# Mutating a minibinder against a Nocardiopsis MORN repeat protein

The surface this binder covers on the Nocardiopsis MORN repeat protein runs from a glutamate-rich patch, across strands and loops bearing tyrosine and threonine, to an arginine-rich C-terminal tail. The binder has 74 residues and starts out making most of its contacts through its third helix.

Target sequence: MRRVREEEVEYPDDTYTLLDGDLFTGEVVEYEDGVAVELTTYHEGIAEGPRLSWNEDGQLISQGYMGRLIGAVGPWHEWDRDGNLIREIVFDEAGNIRLIREWDAHGNFSGEEKRKPYRIPRSVRTGDRGPLRWR

Starting binder: MDERLKEIVKEFKRRKRELAEALGMSNEEFLDLLKRDAPELFAGFDDEDIAEMKAILENIKKVVRREIREERRQ

A model of the two together, with the target as the first chain:
């Protein structure tokens, strides 16, 4: 899979991510002062796949997956600077938050919230590789 | 193109300074704040519209981050 720096891609219409005028498939890495701070996976110009974020010391602080034209899907995890898991958010296949779990900095469970979905699953979008409908 | 989606994109761009100040905010959180502040922009939108707004918001946030990064290098 191709990996490029965020500075190499363009967002000419705010919707698609392009490399050299083509819809990009691969990983885009954003750097701050030489340190990777975010990786986003793209397929045909839209975020789809793994997403990771790091702090300025190179420590992983966030991880999850992007569904094409959905946003976050599945489990997402966040860590503090000491590597403790502090939050988990579980999204369903339509992008609804279904579960939030939190822990404090000592690893103690501090809360759980379950939510009902209000978005219908977007199964019709699994085959939609064309332009966004408002284009 | 849905004319109401065009209006929401204009609102995202109008709020670029707020996005710059809140880059750690999730797309869901930002959309919720915007719905609270300007609910008329979201009248009649379904979940499919919201999904497209999230994709657009994602790229607008990346443009804002790039602009901030370029300003700090000068």
């Amino acid at each position: 899979m191709r990996r490029v720096r965020e500075e190499e891609v363009e967002y000419p219409d705010d919707t698609y991510t392009l490399l050299d005028g083509d819809l990009f498939t691969g990983e885009v890495v954003e750097y701050e002062d030489g340190v990777a701070v975010e990786l986003t996976t793209y397929h045909e110009g839209i975020a789809e796949g793994p997403r990771l974020s790091w702090n300025e010391d190179g420590q992983l602080i966030s991880q999850g997956y992007m569904g094409r034209l959905i946003g976050a899907v599945g489990p997402w995890h966040e860590w503090d600077r000491d590597g403790n898991l502090i939050r988990e958010i579980v999204f369903d296949e339509a992008g609804n938050i279904r579960l939030i779990r939190e822990w404090d900095a000592h690893g103690n469970f501090s809360g759980e919230e379950k939510r009902k979905p209000y978005r219908i699953p977007r199964s019709v979008r699994t085959g939609d590789r064309g332009p966004l409908r408002w284009r | 193109m849905d004319e109401r989606l065009k209006e929401i994109v204009k609102e995202f761009k109008r709020r670029k300074r707020e996005l710059a100040e809140a880059l750690g905010m999730s797309n869901e959180e930002f959309l919720d704040l915007l719905k609270r502040d300007a609910p008329e922009l979201f009248a009649g939108f379904d979940d499919e519209d919201i999904a497209e707004m999230k994709a657009i918001l994602e790229n607008i946030k990346k443009v804002v981050r790039r602009e901030i990064r370029e300003e700090r290098r000068q």

Nothing here is measured: every structure and outcome is a computed prediction. Each design mutates the best sequence so far, the incumbent, and is compared with it. All mutations are in the binder.

## p.Glu48Leu + p.Arg69Ile

Bottom line on p.Glu48Leu + p.Arg69Ile: poorer predicted binding. In helix 3, Glu48 rests against target Arg125, and Arg69 forms salt bridges with target Glu6 and Glu30. Hydrophobic replacements cannot pair with those charges, a plausible cost, although the variant cannot be placed reliably on the target.

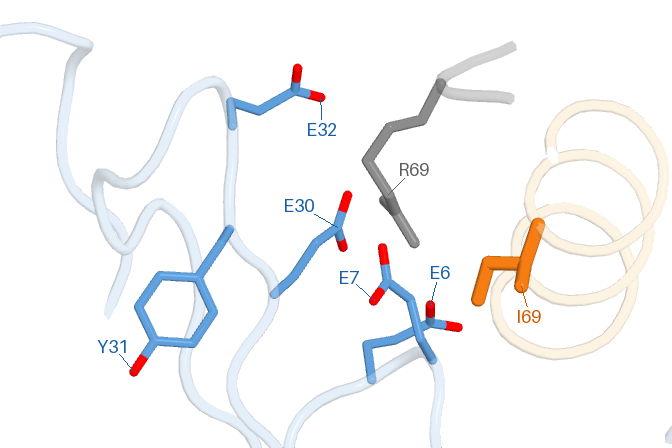
p.Arg69Ile, overlaid on the incumbent's pose near target Glu6, Glu30 and Glu32, with the old side chain gray, the new one orange and target residues blue. Only one of the repeated predictions is pictured each time, with dashes for its possible hydrogen bonds; the discussion ignores those that don't recur across predictions.

## p.Glu58Trp + p.Ile60Asn

Carrying p.Glu58Trp + p.Ile60Asn, the binder is predicted to be weaker than the incumbent. Tryptophan cannot reproduce Glu58's salt bridge to target Arg51, and asparagine is more polar than the isoleucine lying against target Asp14. With no dependable pose, either could be responsible.

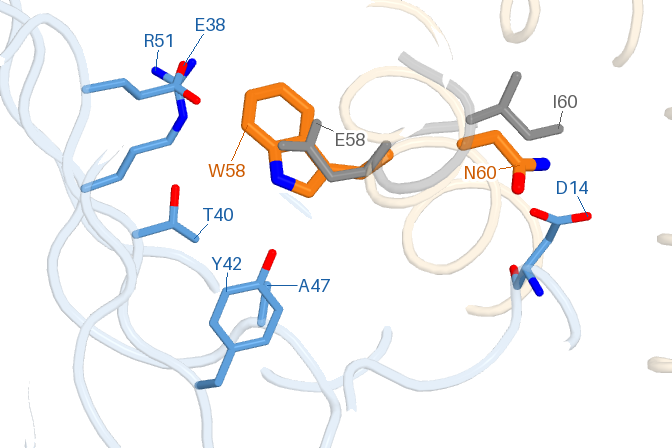
p.Glu58Trp + p.Ile60Asn with target Asp14, Tyr42 and Arg51.

## p.Asp46Lys + p.Arg69Leu

Predicted binding with p.Asp46Lys + p.Arg69Leu worsens. Loop residue Asp46 only grazes target Arg133, which lysine might repel, while leucine removes Arg69's charge from beside the target's glutamates. The pose is uncertain, but a second setback involving position 69 suggests that charge matters.

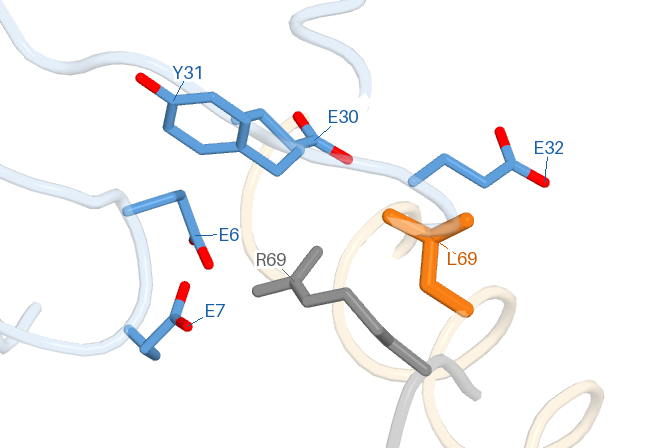
p.Arg69Leu with target Glu6, Glu30 and Glu32.

## p.Met1Leu + p.Lys62Val

Here's the takeaway for p.Met1Leu + p.Lys62Val: modelled binding deteriorates. Met1 has no stable contact, whereas Lys62 lies against target Tyr11, pairs with Glu38 and hydrogen-bonds to Thr40. Short, nonpolar valine cannot supply those polar interactions, which is the likelier explanation, though no reliable pose emerges.

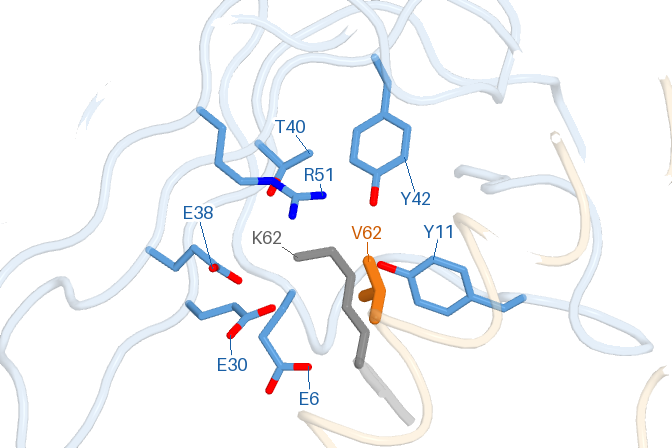
p.Lys62Val with target Tyr11, Glu38 and Thr40.

## p.Glu48Gln + p.Lys62Tyr

Bottom line on p.Glu48Gln + p.Lys62Tyr: poorer computed binding. Both remove a charge, Glu48's beside target Arg125 and Lys62's beside target Glu38. The new contacts are unresolved, but an aromatic ring may be no substitute for lysine's amine.

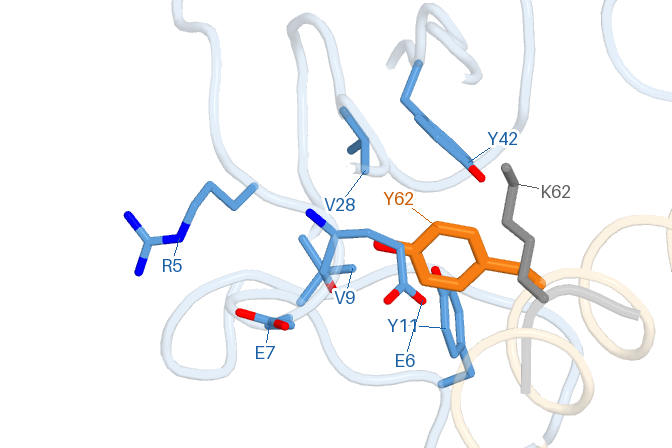
p.Lys62Tyr, overlaid on the incumbent's pose near target Tyr11 and Tyr42.

## p.Glu52Pro + p.Glu58Ile

Carrying p.Glu52Pro + p.Glu58Ile, the binder is predicted to be about as strong as the incumbent, which stays. Proline gives up Glu52's contacts with target Leu132 and Arg133, and Ile58 merely brushes target Tyr42, Arg51 and Met66. The pose shifts and salt bridges disappear, so the contacts don't explain the tolerance.

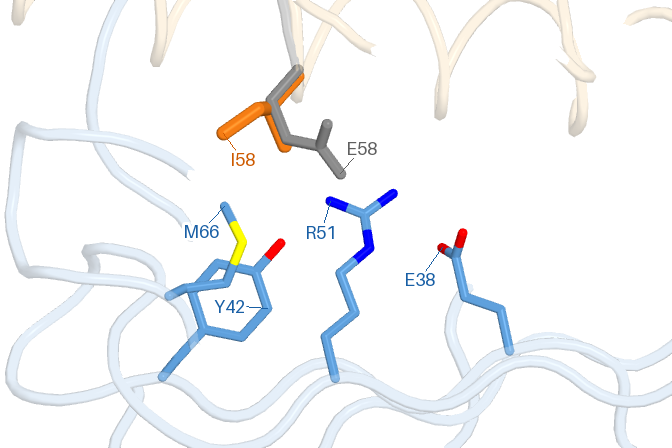
p.Glu58Ile with target Tyr42, Arg51 and Met66.

## p.Ala43Glu + p.Val63Lys

Predicted binding with p.Ala43Glu + p.Val63Lys improves, making this the incumbent. Loop position 43 has no lasting contact before or after. Lys63 keeps valine's packing against target Tyr11, adding a hydrogen bond to its backbone and a salt bridge to target Asp14. That polar reach may explain the gain, though the shifted pose also lets binder Lys54 hydrogen-bond to the backbone of target Ile70.

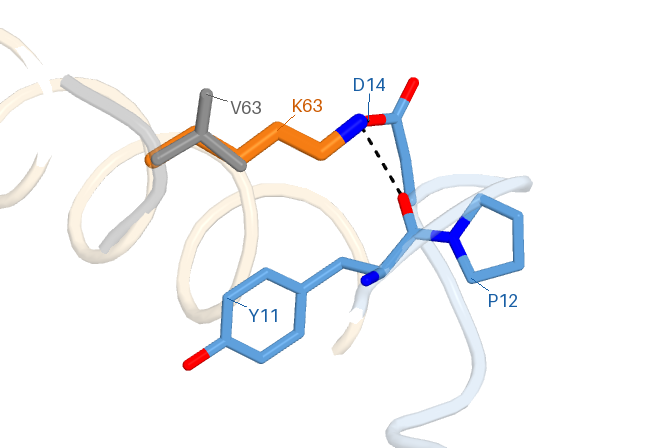
p.Val63Lys with target Tyr11, Pro12 and Asp14.

## p.Leu23Ser + p.Glu52Trp

Here's the takeaway for p.Leu23Ser + p.Glu52Trp: modelled binding improves, and both carry forward. Loop position 23 stays off the interface. In the incumbent, Glu52 just skims target Thr15, whereas tryptophan settles against target Thr15, Tyr16, Ile46 and Leu69. Covering this largely nonpolar patch plausibly outweighs the salt bridges that binder Lys13 and Arg73 lose as the pose moves.

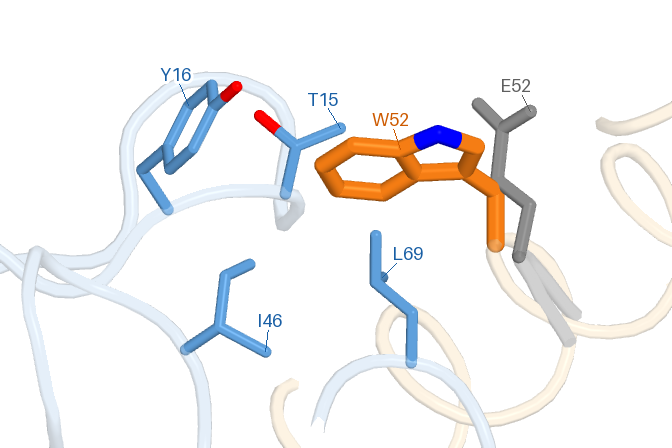
p.Glu52Trp with target Thr15, Tyr16, Ile46 and Leu69.

## p.Arg65Lys + p.Arg69Glu

Bottom line on p.Arg65Lys + p.Arg69Glu: much poorer predicted binding. Lys65 keeps the salt bridge to target Glu30 and trades Glu38 for Glu32. Position 69 goes from pairing with target Glu6, Glu7, Glu30 and Glu32 to holding a negative charge beside Glu32. That reversal looks like the main cost.

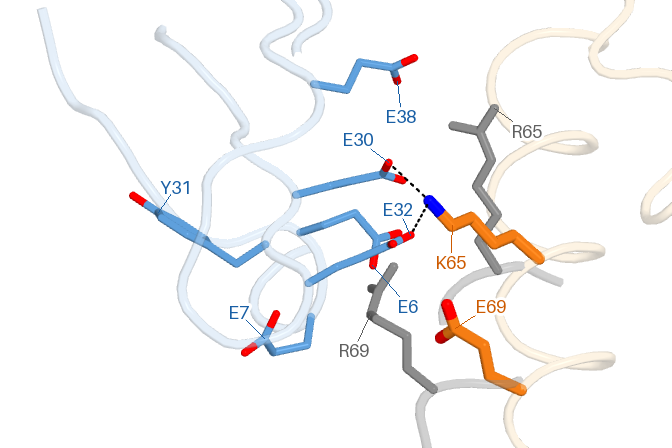
p.Arg65Lys + p.Arg69Glu with target Glu6, Glu30, Glu32 and Glu38.

## p.Asp47Glu + p.Ile56Lys

Carrying p.Asp47Glu + p.Ile56Lys, the design is expected to bind much like the incumbent and is not kept. Neither acid at 47 holds a contact. Ile56 lies against target Asp14 and Thr15, while lysine keeps the Asp14 packing and hydrogen-bonds to the backbone of target Asp13. Binder Trp52 slips off target Ile46, so gains and losses may cancel.

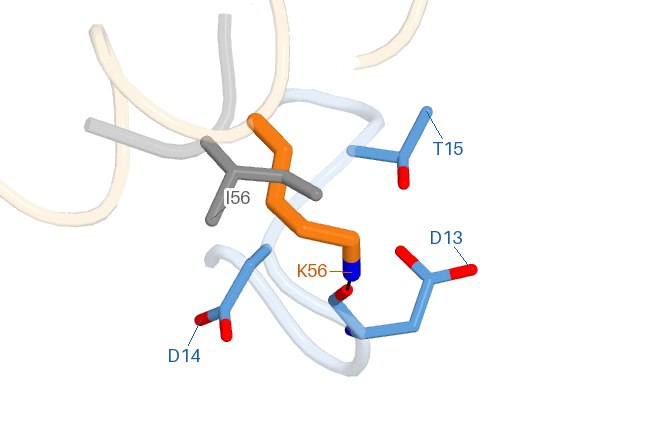
p.Ile56Lys with target Asp13, Asp14 and Thr15.

## p.Arg65Tyr + p.Arg66Phe

Computed binding with p.Arg65Tyr + p.Arg66Phe worsens sharply. In the incumbent, Arg65 pairs with target Glu30 and Glu38, while Arg66 pairs with target Glu6 and hydrogen-bonds to the target backbone at Glu6 and Val9. The variant has no trustworthy pose, presumably because neutral rings suit this acidic patch poorly.

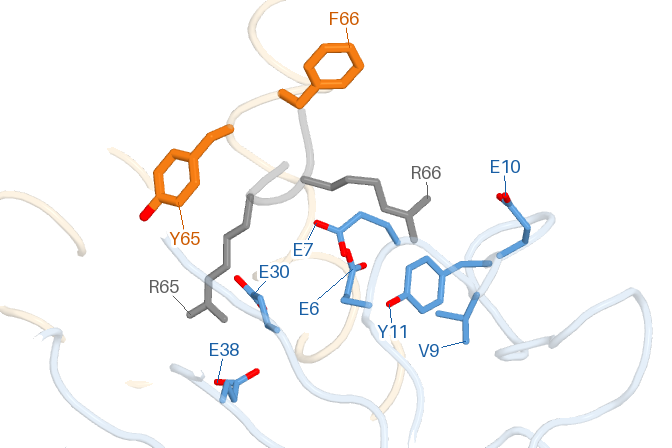
p.Arg65Tyr + p.Arg66Phe, overlaid on the incumbent's pose near target Glu6, Val9, Glu30 and Glu38.

## p.Lys13His + p.Ala55Val

Here's the takeaway for p.Lys13His + p.Ala55Val: predicted binding improves greatly, giving a new incumbent. Position 13, in helix 1, has no persistent contact either way. Ala55 only grazes target Asp14, whereas the bulkier valine packs against target Thr15. The pose shifts, bringing binder Leu5 onto target Trp134 and binder Glu28 onto target Gly71 and Ala72. Valine may seat the whole binder better, but neither mutation is tested alone.

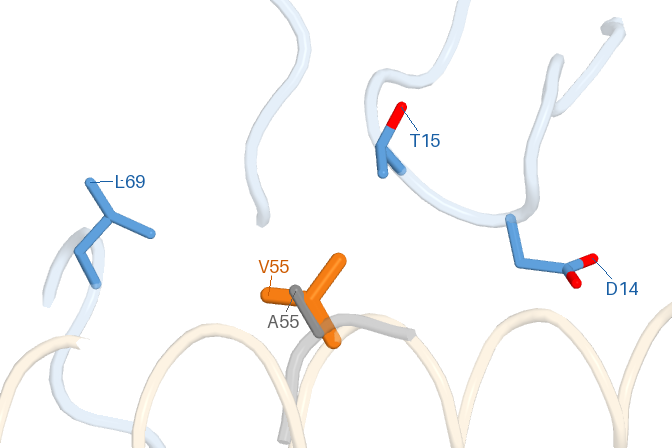
p.Ala55Val with target Asp14, Thr15 and Leu69.

## p.Glu58Asp + p.Arg73Ala

Bottom line on p.Glu58Asp + p.Arg73Ala: predicted binding is essentially unaffected, and the incumbent stays. The shorter Asp58 still reaches target Arg51. Alanine drops Arg73's salt bridge to target Glu7, suggesting that this pairing at the helix's end is dispensable.

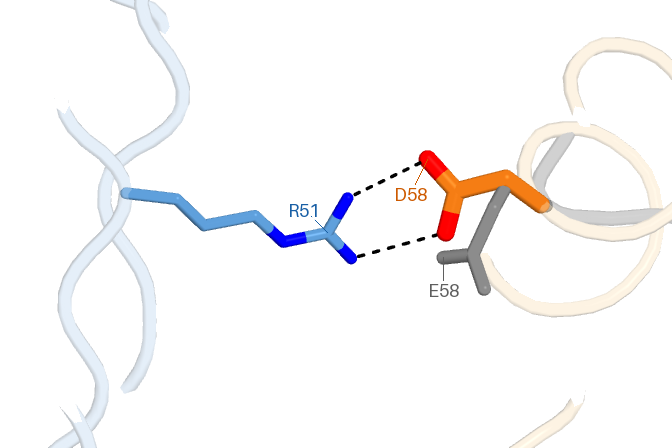
p.Glu58Asp with target Arg51.

## p.Phe45Leu + p.Asp49Glu

Carrying p.Phe45Leu + p.Asp49Glu, the binder is predicted to be far weaker than the incumbent. Loop position 45 loses only a faint touch on target Arg133. Glu49 keeps aspartate's charge yet loses its salt bridges to target Arg129 and Arg133, and binder Leu5 and Glu28 lose packing as the pose shifts. The extra methylene may misplace the carboxylate.

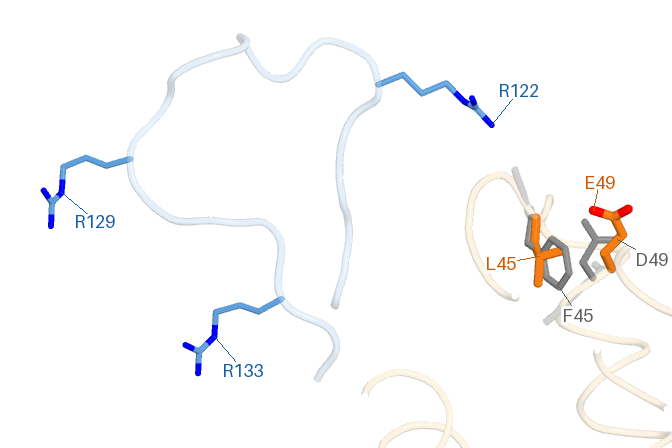
p.Phe45Leu + p.Asp49Glu with target Arg122, Arg129 and Arg133.

## p.Asp37Glu + p.Glu58Asp

Modelled binding with p.Asp37Glu + p.Glu58Asp holds, and neither is kept. Position 37, in helix 2, has no regular target partner with either acid. Asp58 again preserves the salt bridge to target Arg51, so length seems unimportant there.

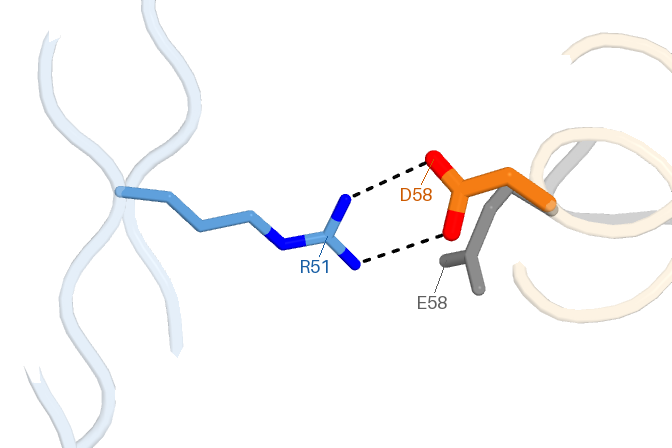
p.Glu58Asp beside target Arg51.

## p.Phe45Leu + p.Trp52Ser

Here's the takeaway for p.Phe45Leu + p.Trp52Ser: predicted binding deteriorates badly. Little serine gives up all of tryptophan's packing against target Thr15, Tyr16, Ile46, Leu69 and Pro131. That seems costlier than Phe45's lost brush with target Arg133, although this design cannot separate them.

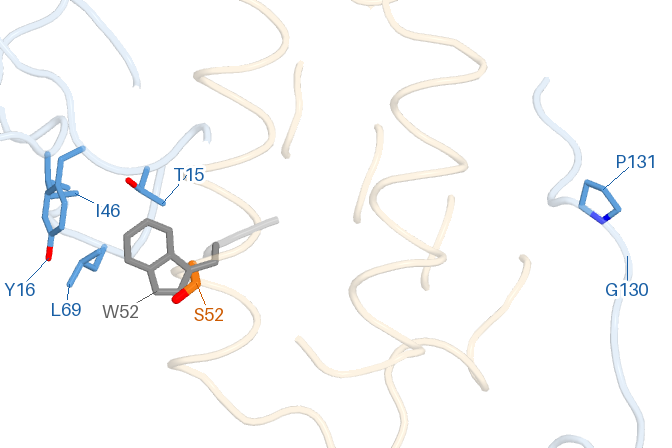
p.Trp52Ser with target Thr15, Tyr16, Ile46, Leu69 and Pro131.

## p.Phe45Leu + p.Val64Ala

Bottom line on p.Phe45Leu + p.Val64Ala: computed binding is about the same, so the incumbent remains. Leu45 again loses the light contact with target Arg133, and position 64 in helix 3 stays off the target. Since leucine is tolerated here, p.Asp49Glu and p.Trp52Ser probably account for the large losses seen alongside it.

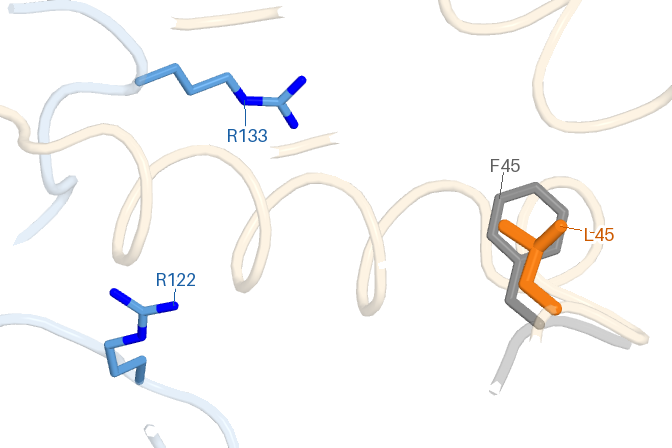
p.Phe45Leu with target Arg122 and Arg133.

## p.Phe42Leu + p.Ile60Met

Carrying p.Phe42Leu + p.Ile60Met, the binder is expected to be weaker than the incumbent. Loop residue Leu42 gains packing against target Ile120, and Met60 touches target Asp14 as isoleucine does. The cost may be indirect: target Arg129 loses its salt bridge with binder Asp46 and finds binder Arg4 nearby, while binder Arg36 loses a hydrogen bond to the backbone of target Lys116.

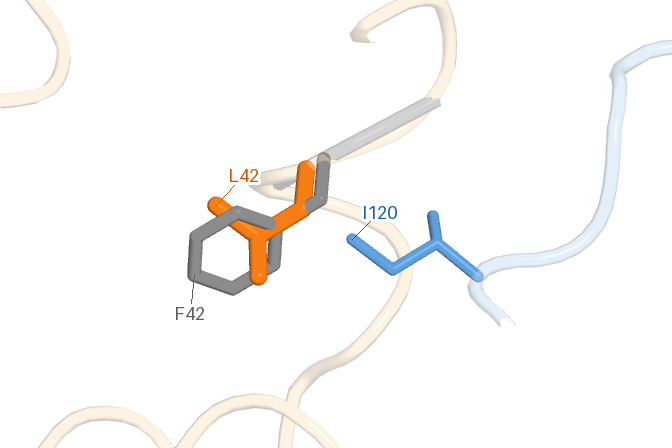
p.Phe42Leu with target Ile120.

## The resulting binder

The best design carries p.Lys13His + p.Leu23Ser + p.Ala43Glu + p.Glu52Trp + p.Ala55Val + p.Val63Lys. It is predicted to bind far better than the start, with a confidently modelled interface.

Final sequence: MDERLKEIVKEFHRRKRELAEASGMSNEEFLDLLKRDAPELFEGFDDEDIAWMKVILENIKKKVRREIREERRQ

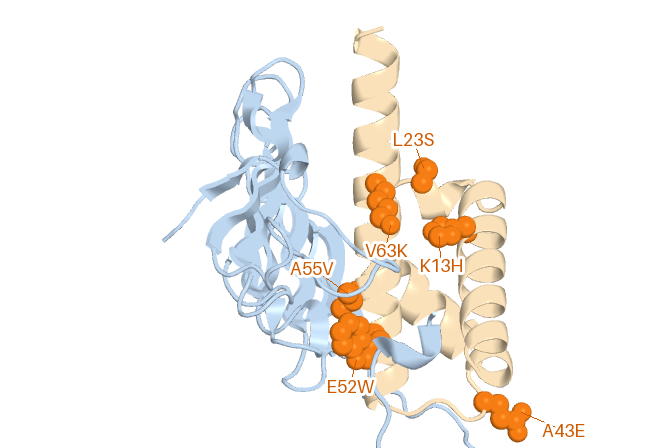
The whole complex, with the target pale blue, the binder pale orange and the mutated side chains as orange spheres.

## What this target wants

The predictions favor a binder whose third helix matches the changing chemistry beneath it, though paired mutations make each assignment an inference. Toward its C-terminus, they favor long, positive side chains: Arg65, Arg66 and Arg69 against the target's glutamates, and Lys62 and Lys63 lying against target Tyr11 while reaching target Glu38 and Asp14, respectively.

Earlier in the helix, they favor a large aromatic at 52 over target Tyr16, Ile46 and Leu69, a compact hydrophobe such as valine at 55 against target Thr15, and a short acid at 49 for target Arg129 and Arg133. Binder Leu5 and Val9 on target Trp134, and binder Glu28 on target Gly71 and Ala72, widen the modelled interface but are not tested directly.

Binder positions 58 and 73 look forgiving despite their salt bridges. The changes to avoid, going by the predictions, are removing the positive charge at 62, 65, 66 or 69, shrinking Trp52, and lengthening Asp49 to glutamate.